Antibody variants against a cyanobacterial phosphatase

The surface covered by this antibody Fv combines exposed loops with a helix bearing aromatic side chains. It belongs to a low molecular weight phosphatase family protein from Cyanophyceae. All structures and effects described here come from computer modelling, and none has been confirmed by experiment.

Target: MKKVLFLCTGNYFRSRFAELLFNDLARKQGLEWEADSRGIALGRGIPTIGAISWFTIRKLQSQGVILPKTQRNPIQVNNEDFQTAEIIIAMNEAEHRPLMLKRFPEWVDKVEYWNIRDSHQGLPTIALRKLENNIIQLIERLASS

Starting design: VH: EVQLVQSGAEVKKPGESLKISCKGSGYTFTNYAIHWVRQAPGQRLEWMGSISAYNGGAAYNQKFKDRFVFSLDTSVSTAYLQISSLKAEDTAVYYCARLDHLGQDYWGQGTTVTVSS VL: DIQMTQSPSSVSASVGDRVTITCSASQGIIGPLNWYQQKPGKAPKLLIYHASTLQSGVPSRFSGSGSGTDFTLTISSLQPEDFATYYCQYILKIPLTFGGGTKLEIK

The two are predicted to dock like this:
């Protein structure tokens, strides 16, 4: 099973959506790929409600993804996560490249950077629609190789 | 099993201070925020604010930015609500809670505070 | 900030009655809405989350509906243990907002 690692800052919103949607689509298509997700810099910010963003949950449910009632908490990325991943994707280059350079400089140039904005920089529904399209394109890319 | 257990009832005089405890068990305490909710006698539930057990970051309802302080001792998985300069209108039941979007809410039993001369 | 207005503030009903309680948001909400039951001296008990999803262990006579600004809690056939105060809550982000409550009393 080859692994995709999705990254955002807090592992609460964008990277959780990417992980869960990727795994649903990959499983439905019988791909030998699975995703995990991590945060580059956990603990930056004010308290959040629950272990995962409501926007992530709602969008996945609208896509017919069955979600467990109990969701795992955000997880801080470590070097082992990077070493075991075949593909590493960060949600927003402008936001995440500087964090990667500061915290994991040996990995900064081994990451594919997308352009999915955080909720405070735009509407969450727009961000998730763009992210959904990127995930579908990634699935198609992996299925044809 | 997730549980939040609060300290016992308090009877205080105006001008005094108190500190309510909320001990979490059955989960990783540092992974969740603790919310504080007040209910004065016969009144609605009021959200007072919350504190992240991960990093101690607190957010307060503007109504409660004065005299109310949230704190933590993560070594004993406990959140605290401190109220200073108590007033008669602080008479209420105070709840701690762990809340989420998927029905995984857990409430403490409440701490009754009576402030009278 | 969003205010939640519940109506009626109280209702008197008999066992077996159908009861509907409403919760109106001051502006349209796209976030999760919870319904709680609270009995005297007890912490609130979650009945419904996401406006319409029944919490585990809650009887099927309870149901929730609505979106945007208007939400309802319905009890299809009132039982003796249902006499309590009911609260709605918007729980997307802080500050969290509770409705004013609806007290359901025995007629």

Numbering runs sequentially along each chain and follows no antibody scheme. Binder residues are marked VH or VL. Each variant is made from, and compared with, the best design so far, called the incumbent.

What happens with aspartate in place of VH Asn31, isoleucine in place of VH Leu99 and glycine in place of VL Leu92? The original residues respectively touch target Asn73, form a backbone hydrogen bond with target Gly50, and rest on target Trp54 and Phe55.

Prediction: Computed binding goes down sharply, and the starting design stays. All three new residues only graze the target. Glycine has no side chain to cover the aromatic pair, a plausible cost, though the other mutations may contribute.

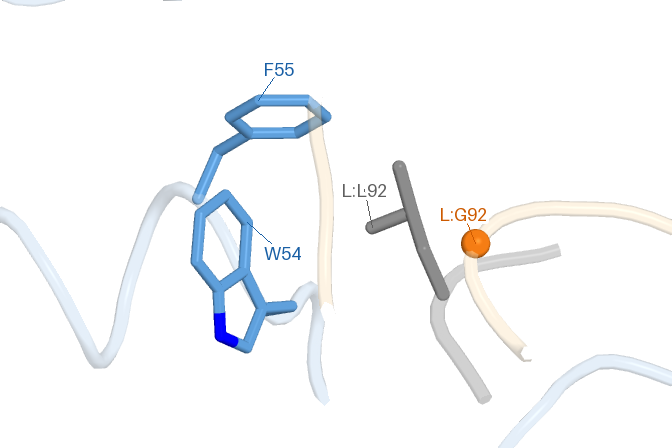
Glycine in place of VL Leu92 near target Trp54 and Phe55, with the old side chain gray, the new residue orange and the target blue. Only one of the repeated predictions is pictured each time, with dashes for its possible hydrogen bonds; the text goes by what most predictions agree on, which may be fewer bonds.

How does the design respond to lysine in place of VH Ser52, glutamine in place of VH Gly57 and asparagine in place of VH His101? The serine touches target Pro47, which the glycine just brushes. The histidine lies against target Ile49 and Trp54 and hydrogen-bonds to the Ile49 backbone.

Prediction: Predicted binding is essentially unchanged, so nothing is kept. The lysine hydrogen-bonds to target Thr48 and the asparagine to the backbone of target Ile49 and Ile52, while the glutamine makes little contact. VH Tyr32 loses its hold on target Asn73, perhaps offsetting the gains.

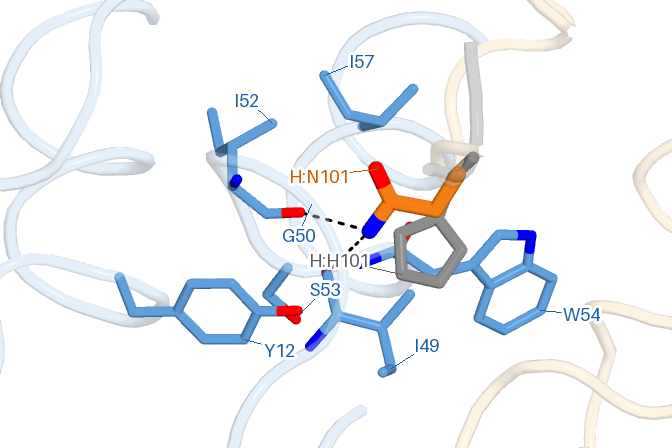
Asparagine in place of VH His101, with target Ile49, Ile52 and Trp54.

What follows from phenylalanine in place of both VL Ile30 and VL Ile94, with alanine in place of VL Pro32? VL Ile30 skims target Trp54 and Phe55, VL Ile94 touches target Ile46, and the proline sits against target Trp54.

Prediction: Predicted affinity is higher, and this variant becomes the incumbent. VL Phe30 settles against both target rings, VL Phe94 covers target Pro47 and Ile49, and the alanine retains the tryptophan contact. The larger side chains probably bury more nonpolar surface, although no mutation is tested alone.

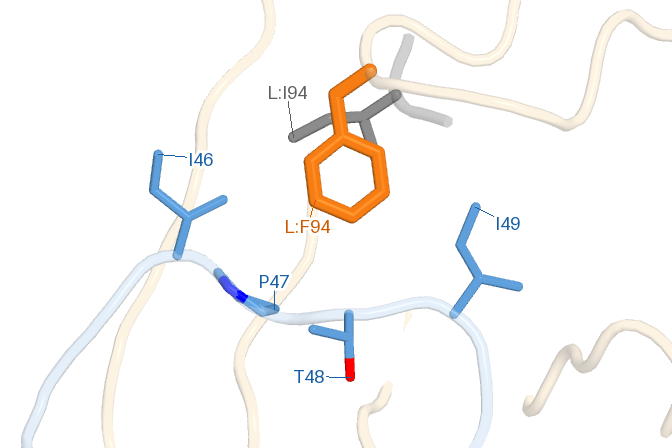
Phenylalanine in place of VL Ile94, beside target Ile46, Pro47, Thr48 and Ile49.

What is the effect of valine in place of VL Tyr49, a framework residue that hydrogen-bonds to target Lys69?

Prediction: Computed binding falls steeply, and the tyrosine stays. The complex cannot be modelled with confidence, so the new contacts are unknown. Valine lacks both the reach and the hydroxyl needed for that bond, and the ring may also support neighbouring binder loops.

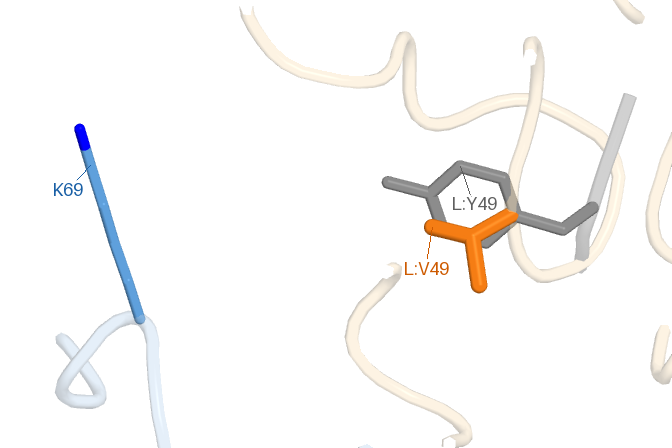
Valine in place of VL Tyr49, near target Lys69.

How does the incumbent fare with lysine in place of VH Ser52 and asparagine in place of VH His101? Here the serine touches target Pro47, and the histidine lies against target Ile49 and Trp54.

Prediction: Predicted binding is improved, and both mutations are carried forward. The lysine hydrogen-bonds to the backbone of target Ile46. The asparagine touches target Ile49 and bonds to the backbone there and at target Ile52. Exposed loop backbone seems to suit these polar groups, though their separate contributions are unknown.

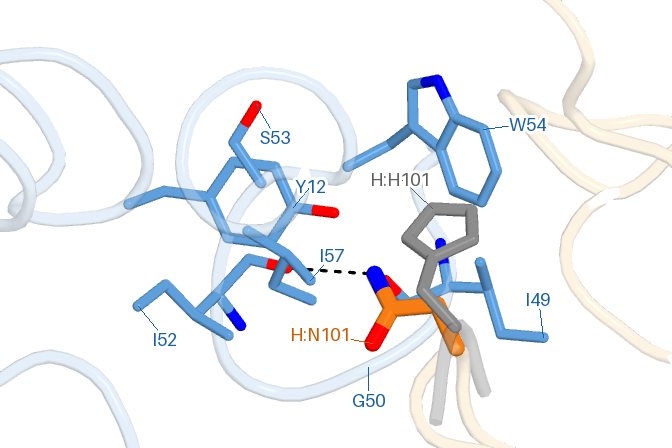
Asparagine in place of VH His101, alongside target Ile49, Gly50, Ile52 and Trp54.

What about histidine in place of VH Asn101, aspartate in place of VL Phe30 and proline in place of VL Ala32? The asparagine bonds to the backbone of target Ile49 and Ile52. The phenylalanine touches target Phe55 and bonds through its backbone to target Trp54, which the alanine also contacts.

Prediction: Predicted affinity is much lower, and the incumbent stands. The histidine leans on target Ile49 and Trp54 without the backbone bonds, and the proline keeps the tryptophan contact. The aspartate forms a salt bridge with target Arg58, apparently too little to repay the lost bonds and aromatic contact.

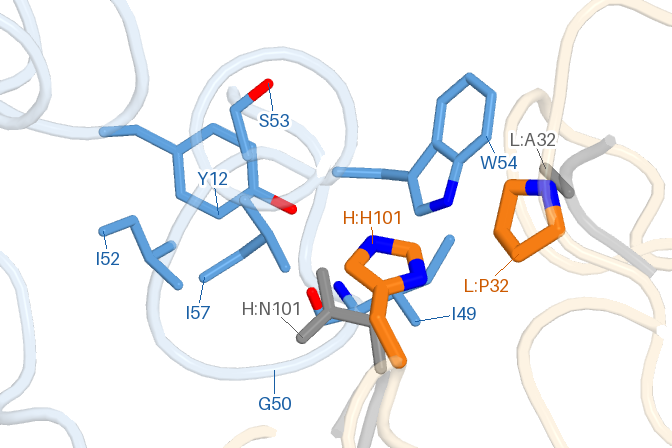
Histidine in place of VH Asn101 and proline in place of VL Ala32, around target Ile49, Ile52 and Trp54.

What comes of aspartate in place of VH Lys52, glutamate in place of VH Tyr54 and isoleucine in place of VL Leu96? The lysine bonds to the target Ile46 backbone, the tyrosine rests on target Asn73, and the leucine touches target Ile49.

Prediction: A large drop in computed binding rules this variant out, and no reliable binding arrangement emerges. Aspartate cannot donate a hydrogen bond as lysine does, and glutamate lacks tyrosine's flat face, but these remain possible explanations only.

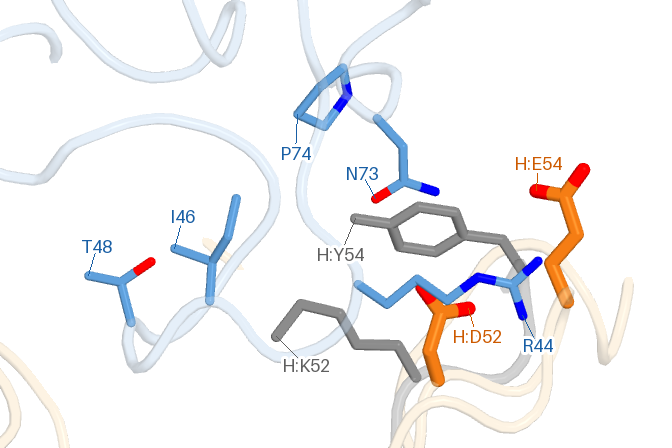
Glutamate in place of VH Tyr54 and aspartate in place of VH Lys52, laid onto the earlier design's pose near target Ile46, Thr48 and Asn73.

How do asparagine in place of VH His35 and methionine in place of both VH Leu99 and VL Leu92 affect the complex? The two VH residues graze target Ile49, while VL Leu92 lies on target Trp54 and Phe55.

Prediction: Predicted binding is reduced, so the mutations are dropped. The methionines keep much the same contacts, and the asparagine has no stable partner on the target. The binder shifts, however, and its hydrogen bonds to the target loops rearrange, which may account for the decline.

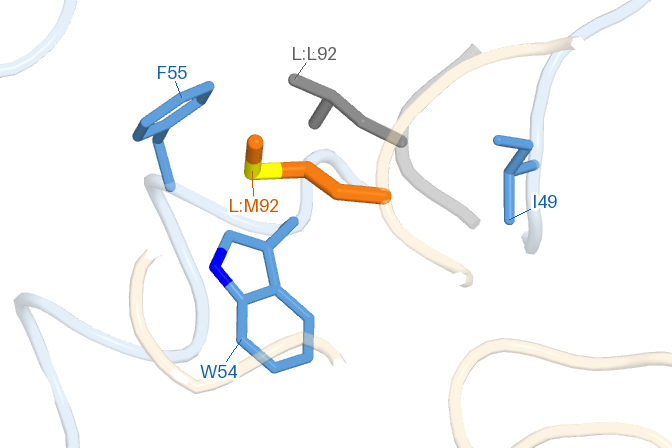
Methionine in place of VL Leu92, with target Ile49, Trp54 and Phe55.

What results from methionine in place of VH Gln104, which touches target Lys69, together with serine in place of VL Leu92, which covers target Trp54 and Phe55?

Prediction: Computed binding goes down a long way, leaving the incumbent in place. The model cannot position this variant confidently. A small polar serine would cover the rings poorly, but the methionine could also be responsible.

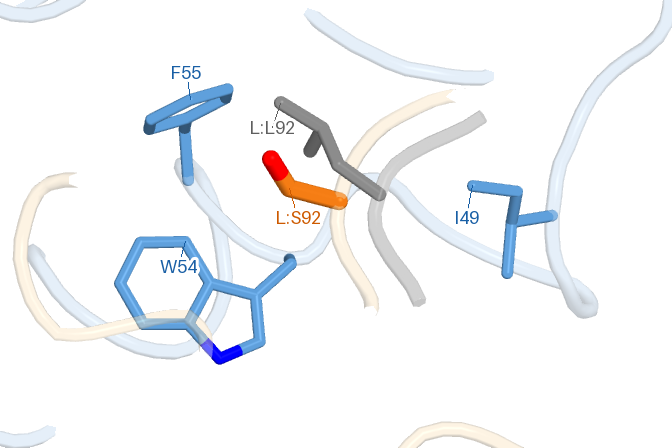
Serine in place of VL Leu92, near target Ile49, Trp54 and Phe55.

What happens with valine in place of VL Ala32 and aspartate in place of VL Leu92? Both original residues touch target Trp54, and the leucine also reaches target Phe55.

Prediction: Predicted affinity is about level, and the incumbent remains. The valine now contacts both rings, while the aspartate makes a backbone hydrogen bond with target Ile49. The valine may take over the leucine's role, suggesting that the aromatic pair can be covered from more than one position.

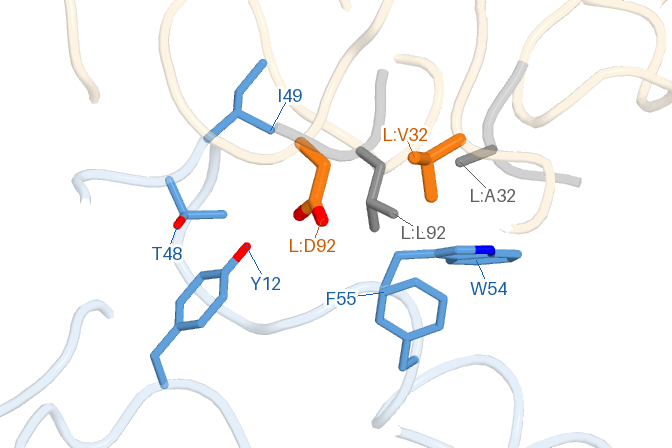
Aspartate in place of VL Leu92 and valine in place of VL Ala32, by target Ile49, Trp54 and Phe55.

How does the interface take isoleucine in place of VH Leu102 and tryptophan in place of VL Phe94? The leucine touches target Ile57 and Lys69. The phenylalanine spans target Pro47, Thr48 and Ile49, with a backbone bond to the proline.

Prediction: Predicted binding is greatly reduced, and neither mutation is kept. The isoleucine only skims the leucine's partners, and the tryptophan retains just target Pro47. Both are hydrophobic, so shape is the likely problem: isoleucine branches closer to the backbone, and tryptophan is bulkier.

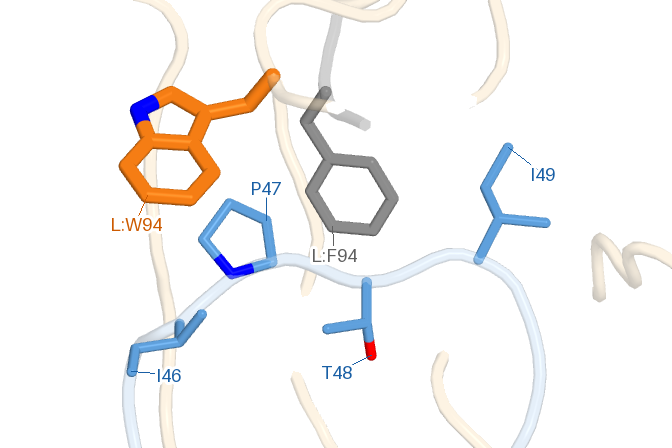
Tryptophan in place of VL Phe94, beside target Pro47, Thr48 and Ile49.

What follows from serine in place of VH Leu102 and valine in place of VL Ile91? The leucine meets target Ile57 and Lys69, and the isoleucine brushes target Ile49 and Trp54.

Prediction: Predicted affinity is lower, so the incumbent holds. The serine makes no lasting contact and the valine only grazes target Ile49, from which VH Asn101 and VL Leu96 lose their close packing. The smaller side chains probably leave nonpolar surface uncovered.

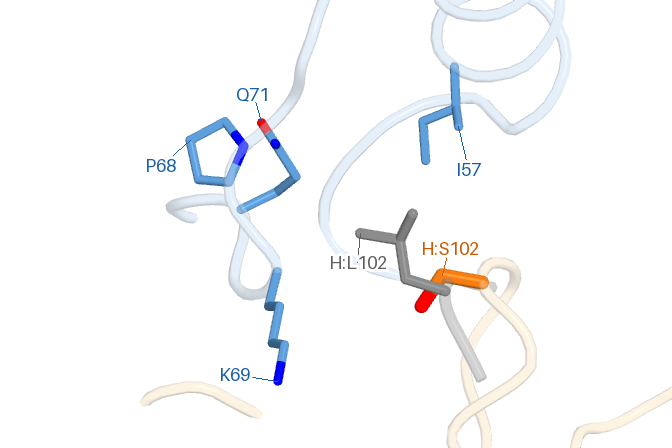
Serine in place of VH Leu102, near target Ile57, Lys69 and Gln71.

What does glutamine in place of VH Gly57 do on its own? The glycine makes only glancing contact with target Arg44 and Gly45.

Prediction: Computed binding goes up, giving a new incumbent. The glutamine and VH Ala59 both settle on target Pro47, while VH Lys52 trades its bond to target Ile46 for bonds to target Thr48. Covering the proline seems to outweigh the loss of VH Asn55's contacts with target Arg44. All three VH mutations now present made no difference together in the starting design, so their benefit appears to depend on the altered VL.

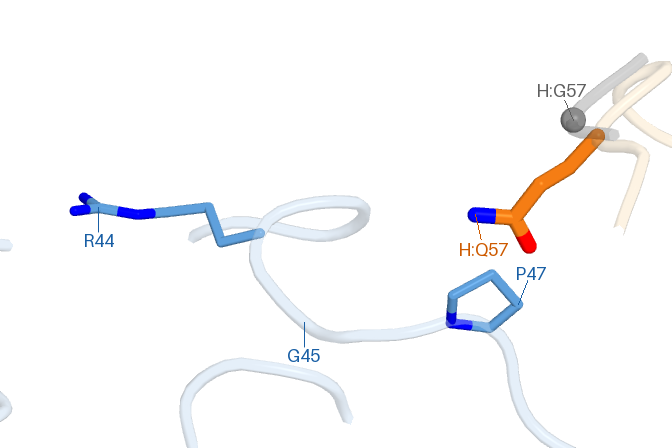
Glutamine in place of VH Gly57, with target Arg44, Gly45 and Pro47.

What is the effect of glutamate in place of VL Phe30 and proline in place of VL Phe94? The first ring touches target Phe55, and the second covers target Pro47, Thr48 and Ile49.

Prediction: Predicted affinity is far lower, and both phenylalanines stay. The glutamate still touches target Phe55 and hydrogen-bonds to target Thr125, but the proline scarcely reaches the loop. The binder shifts, and VH Lys52 loses target Thr48. The rings may help hold the Fv in position.

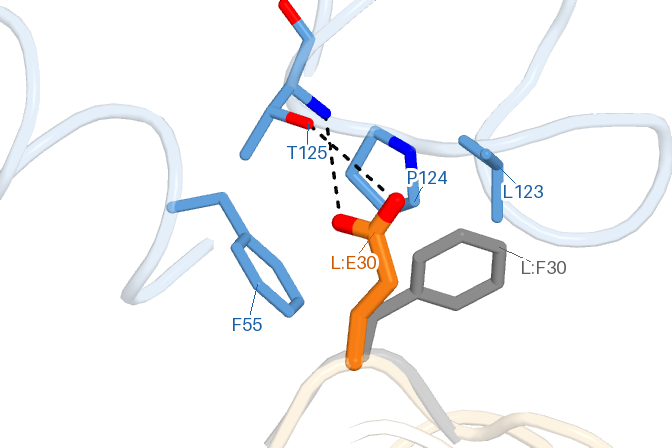
Glutamate in place of VL Phe30 near target Phe55 and Thr125, with the old binder laid onto the new pose.

How does the design fare with serine in place of VH Tyr54, leucine in place of VL Ile91 and valine in place of VL Leu92? The tyrosine rests on target Asn73, the isoleucine brushes target Ile49 and Trp54, and VL Leu92 covers target Trp54 and Phe55.

Prediction: Computed binding drops markedly, and the variant is set aside. The new leucine sits against target Ile49 and the valine keeps both rings, but the serine has no consistent contact. VH Lys52 and VH Asn101 each lose a bond to the target backbone, and VH Gln57 leaves target Pro47. Loosening on the VH side may explain the fall.

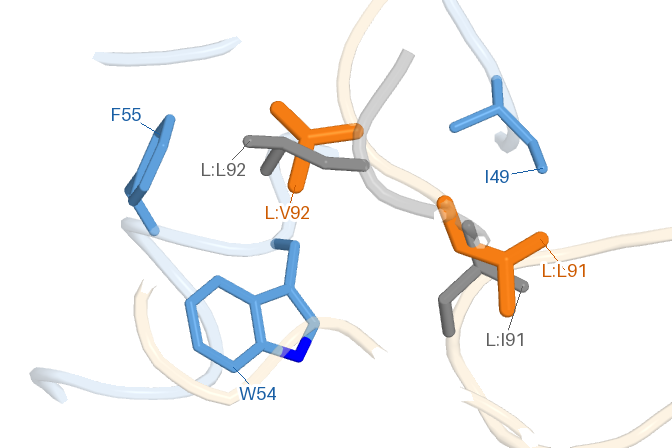
Valine in place of VL Leu92 and leucine in place of VL Ile91, with target Ile49, Trp54 and Phe55.

What comes of glutamate in place of VH Gln104, proline in place of VL Ala32 and histidine in place of VL Leu92? The glutamine skims target Lys69 and Thr70, the alanine touches target Trp54, and the leucine touches target Trp54 and Phe55.

Prediction: Predicted binding is reduced, and the incumbent is retained. The glutamate finds no steady partner, despite the nearby lysine, and the proline keeps the tryptophan contact. The histidine touches target Phe55 and bonds to the target His120 backbone but leaves target Trp54. That exchange, with weaker VH contact at target Pro47 and Thr48, probably costs more than it gains.

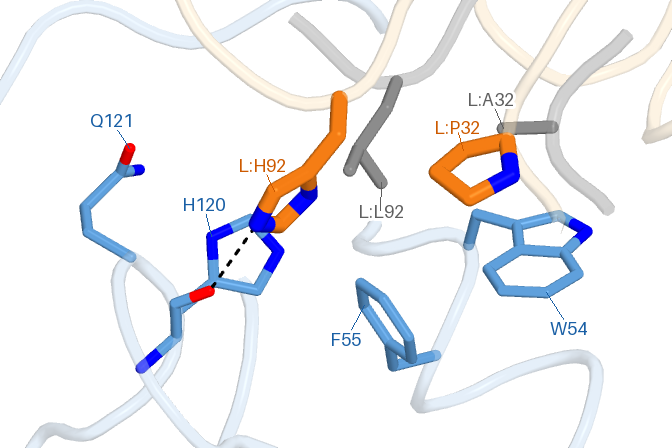
Histidine in place of VL Leu92 and proline in place of VL Ala32, near target Trp54, Phe55 and His120.

The best design overall carries VH Lys52, Gln57 and Asn101 with VL Phe30, Ala32 and Phe94. Its predicted affinity is much higher than that of the starting design, and its interface is modelled with confidence.

Final design: VH: EVQLVQSGAEVKKPGESLKISCKGSGYTFTNYAIHWVRQAPGQRLEWMGSIKAYNGQAAYNQKFKDRFVFSLDTSVSTAYLQISSLKAEDTAVYYCARLDNLGQDYWGQGTTVTVSS VL: DIQMTQSPSSVSASVGDRVTITCSASQGIFGALNWYQQKPGKAPKLLIYHASTLQSGVPSRFSGSGSGTDFTLTISSLQPEDFATYYCQYILKFPLTFGGGTKLEIK

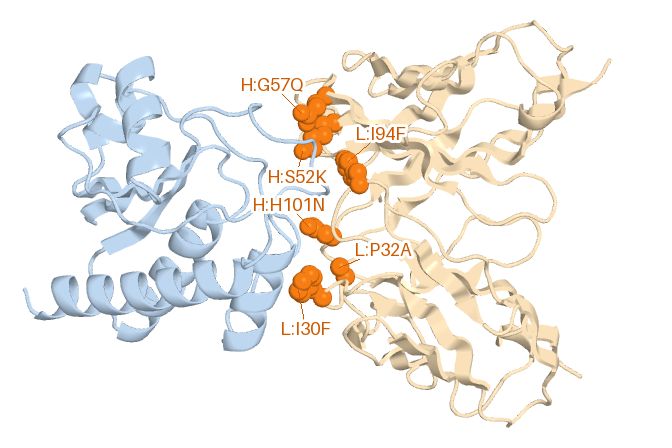
The whole final complex, with the target pale blue, the binder pale orange and side chains that differ from the start as orange spheres.

For this target, the predictions favor nonpolar cover over the helical Trp54 and Phe55, supplied by VL Phe30, Ala32 and Leu92. On the target loop from Pro47 to Ile52, they favor a mixture: VL Phe94, VL Leu96 and VH Gln57 pack against the side chains, while VH Lys52 and Asn101 hydrogen-bond to target Thr48 and the exposed backbone. Around the edges, they favor keeping VH Leu102 against target Ile57, VH Tyr54 against target Asn73, and the framework tyrosine at VL 49.

The predictions disfavor acidic residues at VL 30, tryptophan or proline at VL 94, small residues at VH 54, and isoleucine or serine at VH 102. Replacing VL Leu92 is tolerated only in the variant where VL Val32 covers both target rings. Most of these mutations are tested in combination, so the warnings apply most firmly to the combinations tried.